Scientist: The target is a DUF2164 domain-containing protein from Bacillota.

Target sequence: MIPIKLPKQERDQILHRIITHHYEQTGDEMGEIAAENLLDFMLKEIGPYFYNQAVSDSLETLEQKYYSMEEDLQALKRPLLTNRR

Starting minibinder: SSDEEISEEELKEFAKKLAELAKKHGLKPTPEELKGFAEAAARAAKSSGLSLDTFADFVDIFMEYMAAS

Modelled complex:
């Protein structure tokens, strides 16, 4: 449902690094379309792993804060008459 | 530097390199997810005329950027 998108500036930075790296390794200039196809493959195939990891990390943080709030609410309970002193 | 068909051994080494890259960049894919990605990436590398080592370098670049985000 939610596609992973990169802002244009970040997209251009990655494309530049891909093209530059290819030229450094091979002496050949990779075409812009070829570089875009590689980036799109990685966004499609690897991007969801980074997205899901971020969601999982957020859920873990949420769970920890939920338990903290639950403890605070439990601490508001008043002692029962049988627990006097 | 074999023919175009990627051997099972080359694919295993490629998947192992991808596992190291994933760990380096904070990802924890399952072995099955790594195998699936390695197979898809090997096909993409072959269709693009890229060696597996060159493709892994691009994966590293991409993961570095994504992890910094």
């Amino acid at each position: 449902m939610i596609p992973i998108k990169l802002p244009k500036q970040e997209r251009d930075q990655i494309l530049h690094r891909i093209i530059t790296h290819h030229y450094e390794q091979t002496g050949d200039e990779m075409g812009e379309i070829a570089a875009e196809n590689l980036l799109d493959f990685m966004l499609k195939e690897i991007g969801p792993y980074f997205y899901n990891q971020a969601v999982s990390d957020s859920l873990e943080t949420l769970e920890q804060k939920y338990y903290s709030m639950e403890e605070d609410l439990q601490a508001l309970k008043r002692p029962l008459l049988t627990n006097r002193r | 530097s074999s023919d175009e068909e990627i051997s099972e051994e080359e694919l295993k080494e490629f998947a192992k390199k991808l596992a190291e890259l994933a760990k380096k960049h904070g990802l924890k894919p399952t072995p099955e997810e790594l195998k699936g990605f390695a197979e898809a990436a090997a096909r993409a590398a072959k269709s693009s005329g890229l060696s597996l080592d060159t493709f892994a370098d691009f994966v590293d670049i991409f993961m570095e950027y994504m992890a910094a985000s």

Colleague: All structures and changes in binding here are computed, not measured.

Scientist: What does the binder swap p.Phe58Asp do? The ring, in helix 3, rests against target Ile18, His21, His22, Met30 and Leu38.

Colleague: The score hardly moves, so the baseline stays. Aspartate only grazes the target, while binder Leu50 picks up target Met30 and binder Val59 picks up target Met42. Those gains may offset the lost ring.

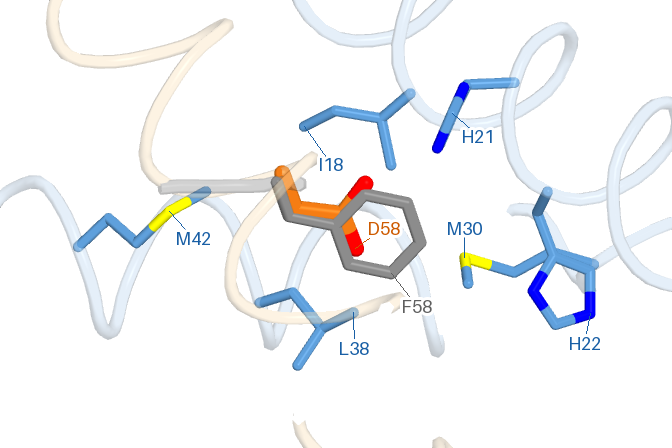
The swap p.Phe58Asp beside target Ile18, His21, His22, Met30, Leu38 and Met42, with the old side chain gray, the new one orange and target residues blue. These views use one predicted model apiece and draw its polar contacts as dashes; the text follows the consensus of the predictions, so the two can differ.

Scientist: And p.Asp57Ala, next door? The aspartate lies against target His21 and hydrogen-bonds to it.

Colleague: Predicted binding is about the same, and Asp57 stays. Alanine still touches His21 but cannot make the hydrogen bond, which suggests that bond contributes little.

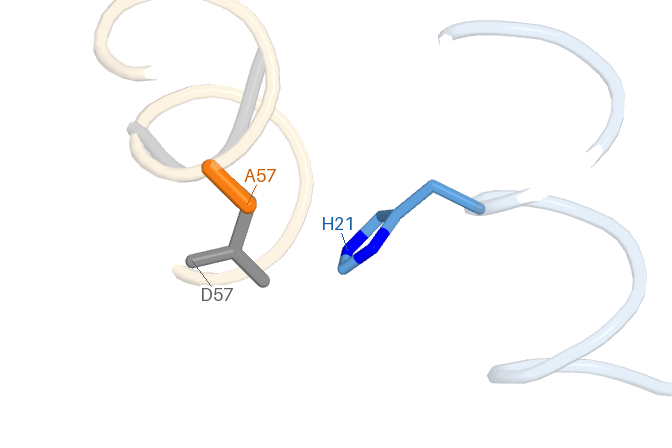
The swap p.Asp57Ala with target His21.

Scientist: Near the end of helix 3, Ala67 just brushes target Phe50. How does p.Ala67Leu fare?

Colleague: It is a poorer predicted binder. Leucine finds no lasting contact, and although binder Leu27 gains target Gln53, binder Met63 loses target Ile46. The extra bulk may disturb nearby packing.

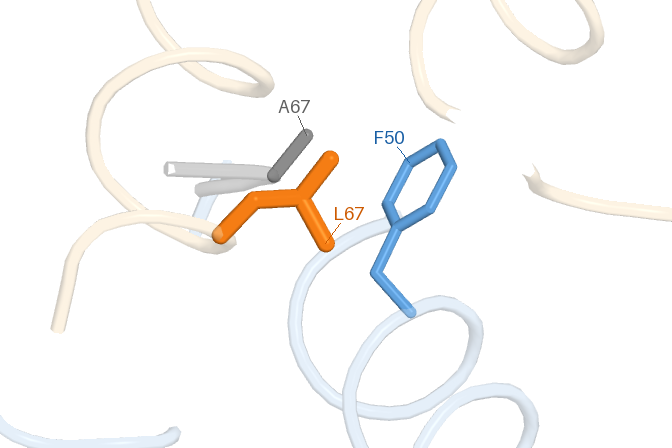
The swap p.Ala67Leu with target Phe50.

Scientist: What about p.Ile61Gln, in the same helix? Isoleucine sits against target Arg17 and His21.

Colleague: The modelled interface deteriorates. Glutamine hydrogen-bonds to His21 but leaves Arg17, and binder Asp57 loses His21 altogether. Binder Tyr65 trades target Gln13 for a hydrogen bond to target Glu10. The new polar contacts apparently cannot replace the nonpolar packing.

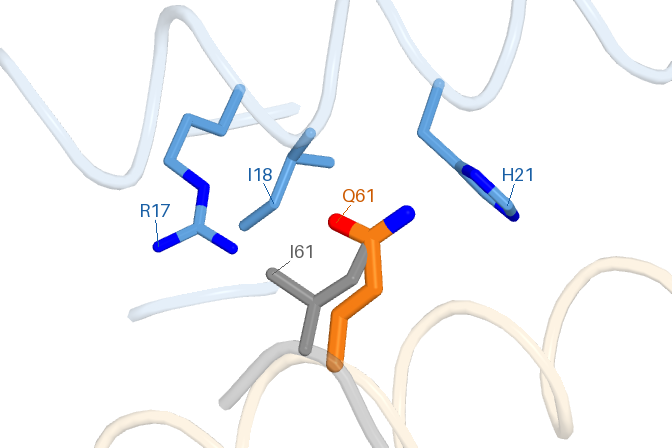
The swap p.Ile61Gln with target Arg17, Ile18 and His21.

Scientist: Met63, also in helix 3, nestles against target Ile46 and Phe50. What happens with p.Met63Arg?

Colleague: That variant is far less likely to bind, by the model. It has no reliable placement on the target, so its contacts cannot be read. Burying a charge against this hydrophobic patch is probably costly.

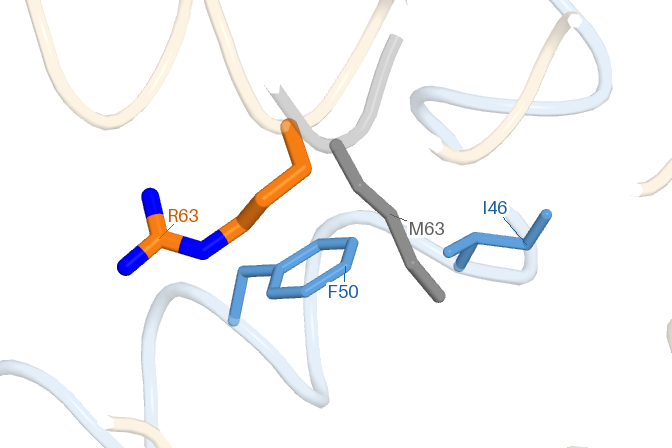
The swap p.Met63Arg with target Ile46 and Phe50.

Scientist: In helix 1, His25 only skims target Phe50. What comes of p.His25Leu?

Colleague: It is inferior by the score. Leucine does settle against Phe50, and binder Leu50 reaches target Met30, so the contacts leave the decline unexplained.

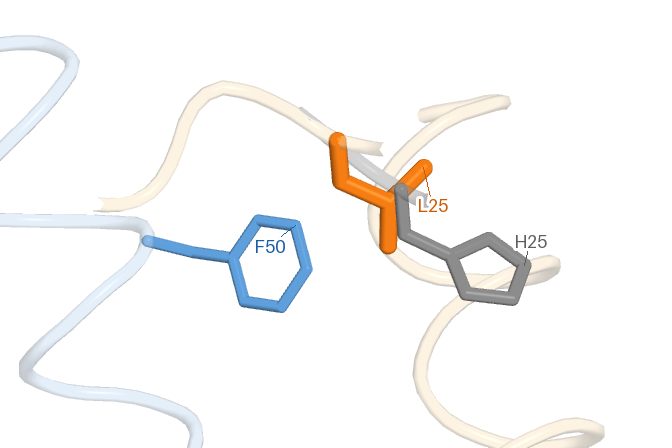
The swap p.His25Leu with target Phe50.

Scientist: And p.Ala41Tyr, in helix 2? The alanine touches target Phe41.

Colleague: The model rates it less likely to bind. Tyrosine reaches target Phe41, Glu45 and Ile46, but binder Phe37 and Ala40 lose Phe41, and binder Val59 loses Ile46. The ring seems to crowd out its neighbours where a methyl group fits snugly.

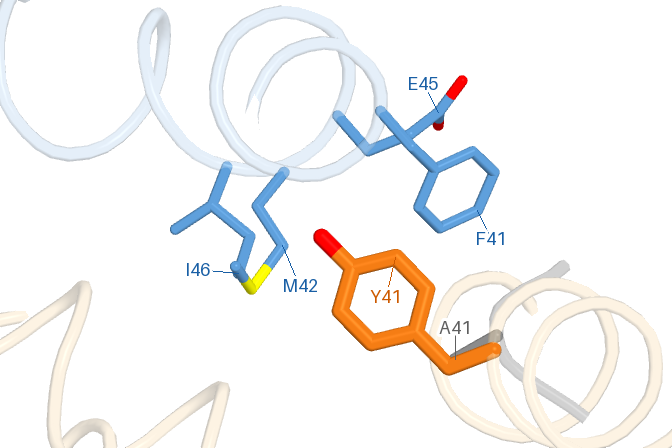
The swap p.Ala41Tyr with target Phe41, Met42, Glu45 and Ile46.

Scientist: Tyr65, in helix 3, leans on target Gln13 and Ile14. How does p.Tyr65Val compare?

Colleague: The modelled interface improves, and this becomes the baseline. Valine keeps both contacts and adds target Glu10. A compact nonpolar side chain may let the two helices sit together more comfortably than an aromatic ring does.

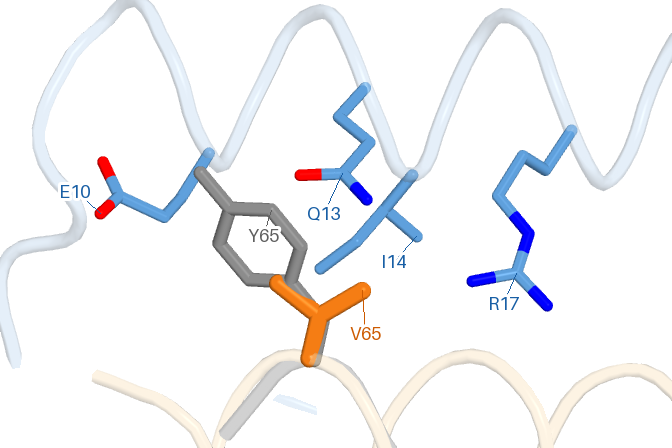
The swap p.Tyr65Val with target Glu10, Gln13, Ile14 and Arg17.

Scientist: What about p.Ser48Met? This helix 2 serine makes only glancing contact with target Leu38.

Colleague: It is a poorer predicted binder than the Val65 baseline. Methionine lies against Leu38, a chemically reasonable pairing, and the contacts do not reveal why it falls short.

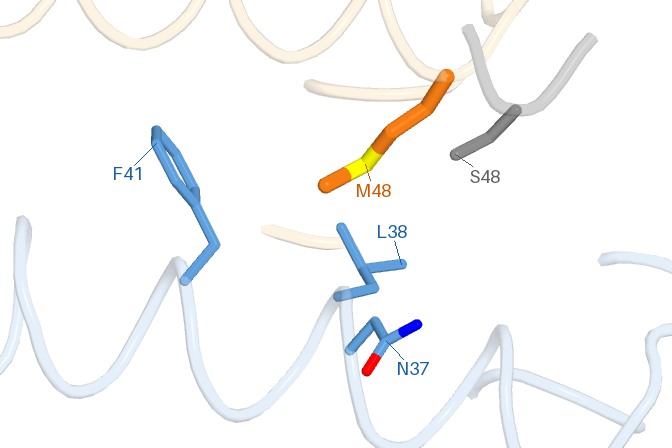
The swap p.Ser48Met with target Asn37, Leu38 and Phe41.

Scientist: Early in helix 3, Thr54 scarcely reaches target Gln25. What does p.Thr54Leu do?

Colleague: This variant is superior by the score, so Leu54 joins Val65 in the baseline. Leucine rests against Gln25, although binder Leu50 lets go of target Leu38. Its longer reach probably covers the glutamine's carbon chain, and leucine also favors helices more than threonine does.

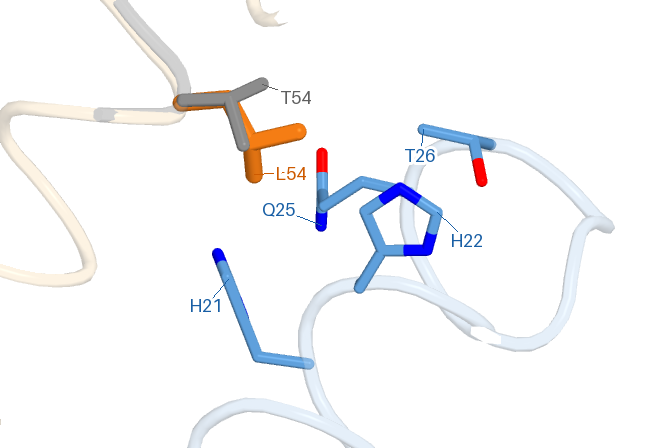
The swap p.Thr54Leu with target His21, His22, Gln25 and Thr26.

Scientist: Ala44, in helix 2, touches target Phe41. What follows from p.Ala44Arg?

Colleague: The score is essentially level, and the baseline holds. Arginine contacts target Leu38 as well as Phe41, and binder Leu50 regains Leu38. There seems to be room for a long side chain here, but little reward.

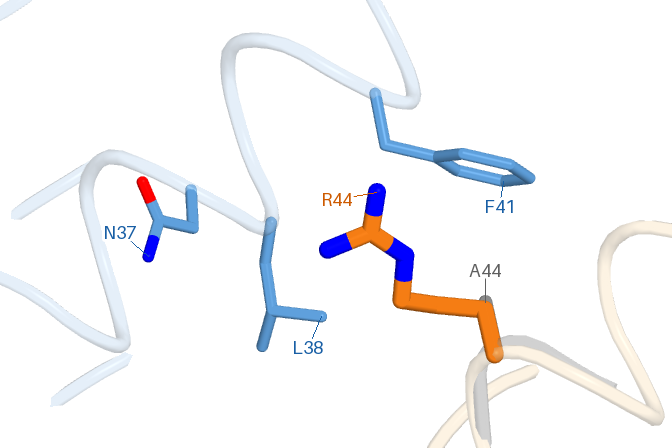
The swap p.Ala44Arg with target Asn37, Leu38 and Phe41.

Scientist: And p.Leu54Pro, replacing the leucine that lies against target Gln25?

Colleague: The modelled interface deteriorates sharply, so Leu54 stays. Proline keeps no stable contact with the target. It lacks leucine's reach, and its rigid ring, with no backbone amide hydrogen, may also distort the start of helix 3.

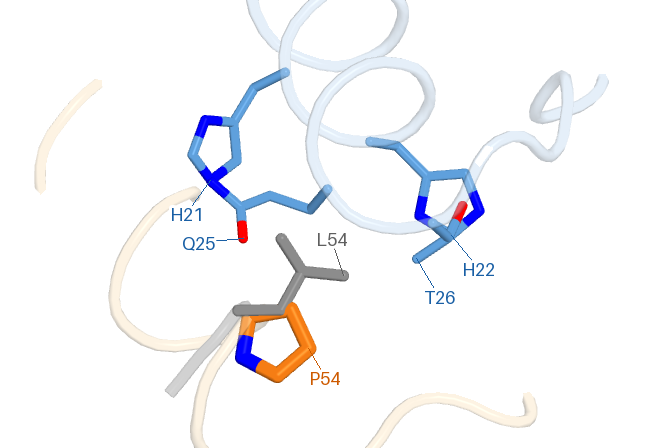
The swap p.Leu54Pro with target His21, His22, Gln25 and Thr26.

Scientist: Phe37, in helix 2, meets target Phe41, Glu45 and Ile46. How does p.Phe37Tyr do?

Colleague: It is less likely to bind, by the model. Tyrosine keeps Glu45 and Ile46 but loses Phe41. The added hydroxyl may be awkward to accommodate in this largely nonpolar spot.

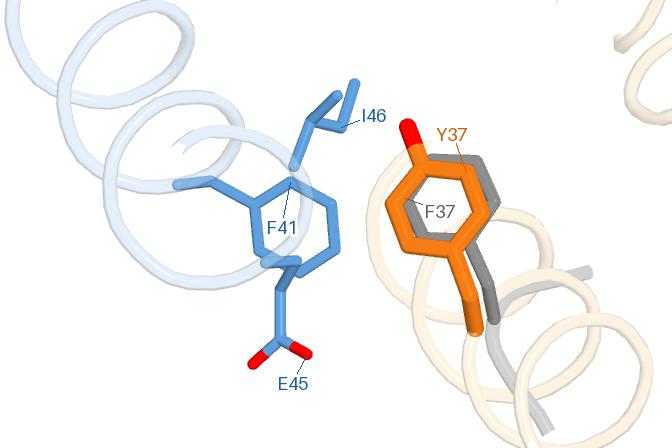
The swap p.Phe37Tyr with target Phe41, Glu45 and Ile46.

Scientist: What about p.Lys12Arg, in helix 1? The lysine has no persistent contact with the target.

Colleague: Predicted binding barely changes, and Lys12 remains. Arginine does not engage the target either, and it preserves the positive charge, which likely explains the indifference.

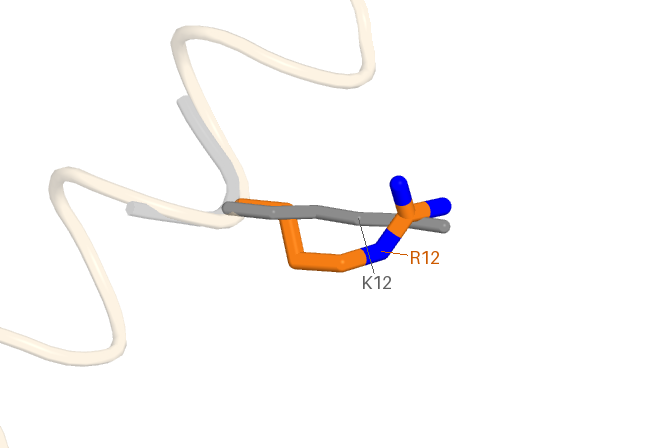
The swap p.Lys12Arg, with no target residue near enough to be drawn.

Scientist: Back at Phe37, with its contacts to target Phe41, Glu45 and Ile46, what does p.Phe37Leu give?

Colleague: It ties with the baseline, which keeps phenylalanine. Like tyrosine, leucine holds Glu45 and Ile46 and loses Phe41, so that loss alone cannot explain tyrosine's result. Being nonpolar and no larger than phenylalanine seems to matter more than being aromatic.

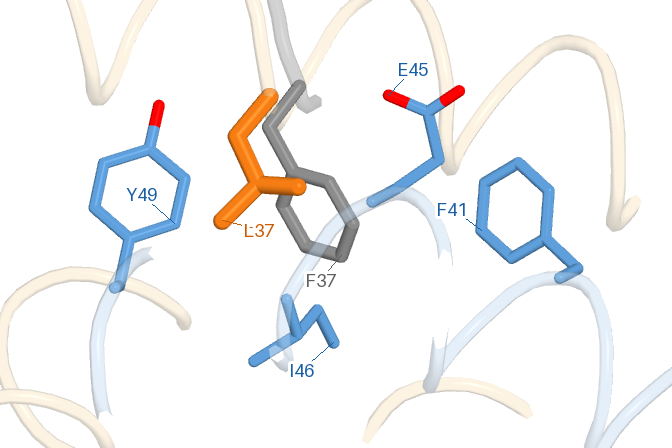
The swap p.Phe37Leu with target Phe41, Glu45, Ile46 and Tyr49.

Scientist: Val65 sits against target Glu10, Gln13 and Ile14. What happens with p.Val65Trp?

Colleague: By the score, it is inferior. Tryptophan touches the same residues and binder Phe58 gains target Met42, but binder Met66 loses target Leu6. Both aromatics trail valine here, suggesting that bulk hinders the fit at this end of the helix.

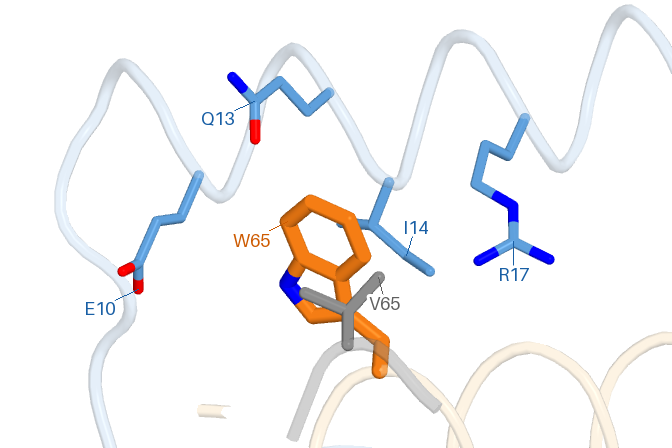
The swap p.Val65Trp with target Glu10, Gln13, Ile14 and Arg17.

Scientist: And p.Ala44Tyr, where the alanine touches target Phe41?

Colleague: The model finds it about as likely to bind, so Ala44 stays. Tyrosine rests on target Leu38 and Phe41 and hydrogen-bonds to the backbone of target Asn37 and Leu38, while binder Ala40 loses Phe41. As with arginine, the position appears tolerant, with no net gain from extra contacts.

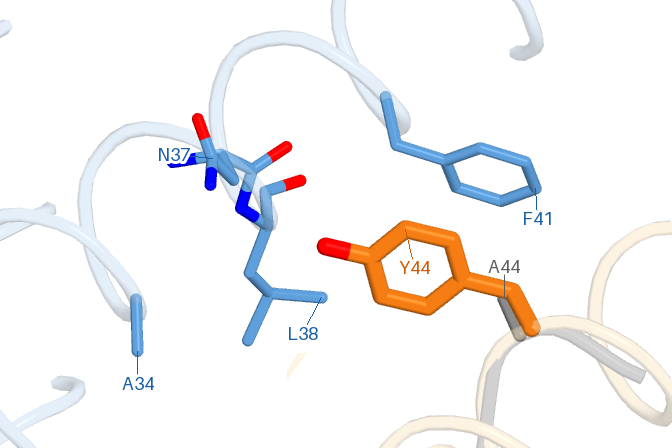
The swap p.Ala44Tyr with target Ala34, Asn37, Leu38 and Phe41.

Scientist: Glu64, in helix 3, forms a salt bridge with target Arg17. How does p.Glu64Gln compare?

Colleague: It is a comparable predicted binder, and the baseline stands. Glutamine hydrogen-bonds to Arg17, so a neutral polar partner seems to serve about as well as a charged one.

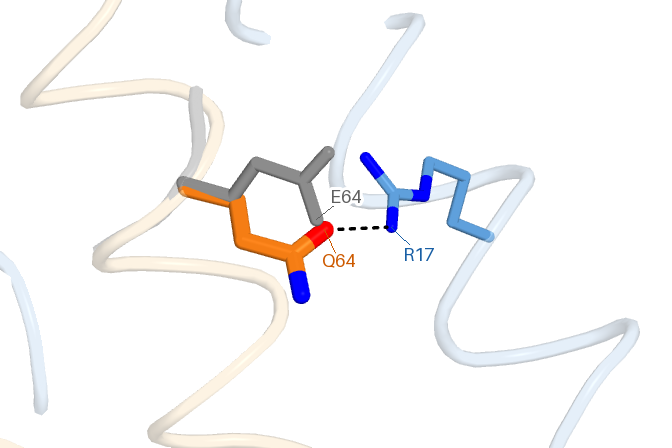
The swap p.Glu64Gln with target Arg17.

Scientist: What about p.Val59Ile, in the same helix? The valine contacts target Ile46.

Colleague: The modelled interface is no better or worse, so Val59 is retained. Isoleucine keeps Ile46, and binder Leu50 regains target Leu38. Both side chains are branched and nonpolar, and the extra carbon apparently matters little.

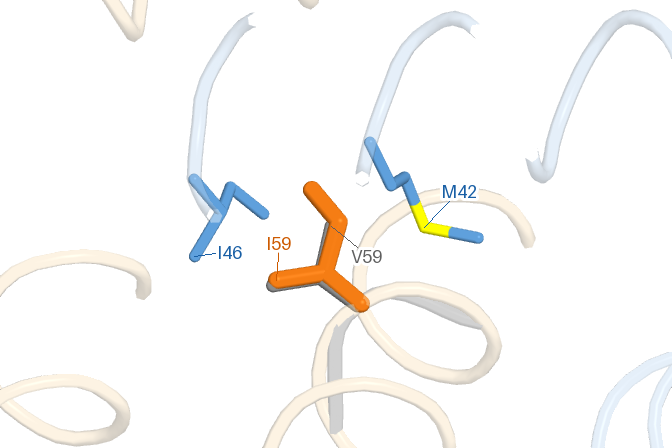
The swap p.Val59Ile with target Met42 and Ile46.

Scientist: Which design is best overall?

Colleague: The one carrying p.Tyr65Val and p.Thr54Leu. It is far superior to the starting design by the score, and its interface is predicted with confidence.

Final sequence: SSDEEISEEELKEFAKKLAELAKKHGLKPTPEELKGFAEAAARAAKSSGLSLDLFADFVDIFMEVMAAS

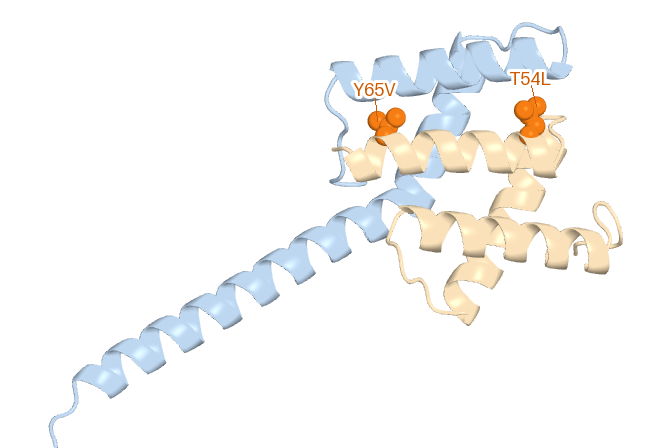
The whole final complex, with the target pale blue, the binder pale orange and the side chains that differ from the start as orange spheres.

Scientist: So what does this target want from a binder?

Colleague: The predictions favor a largely nonpolar face on helix 3. Binder Phe55, Val59, Phe62 and Met63 cover the target's hydrophobic stretch from Leu38 to Phe50, while binder Ile61 meets target Arg17 and His21. They favor leucine at binder position 54, against target Gln25, and compact valine at 65, against target Glu10, Gln13 and Ile14.

On helix 2, they favor a small residue at 41, facing target Phe41, and phenylalanine or leucine at 37. Binder Leu27, Pro29 and Glu33 touch target Tyr49, though they go untested, as do Phe55 and Phe62. Binder positions 44, 57, 58 and 64 tolerate the swaps tried, despite their contacts.

The predictions argue most strongly against arginine at binder position 63 and proline at 54. They also disfavor glutamine at 61, tyrosine at 37 or 41, and large aromatics at 65. Adding hydrophobic side chains at 25, 48 or 67 lowers predicted binding too, so a new contact is not in itself a gain.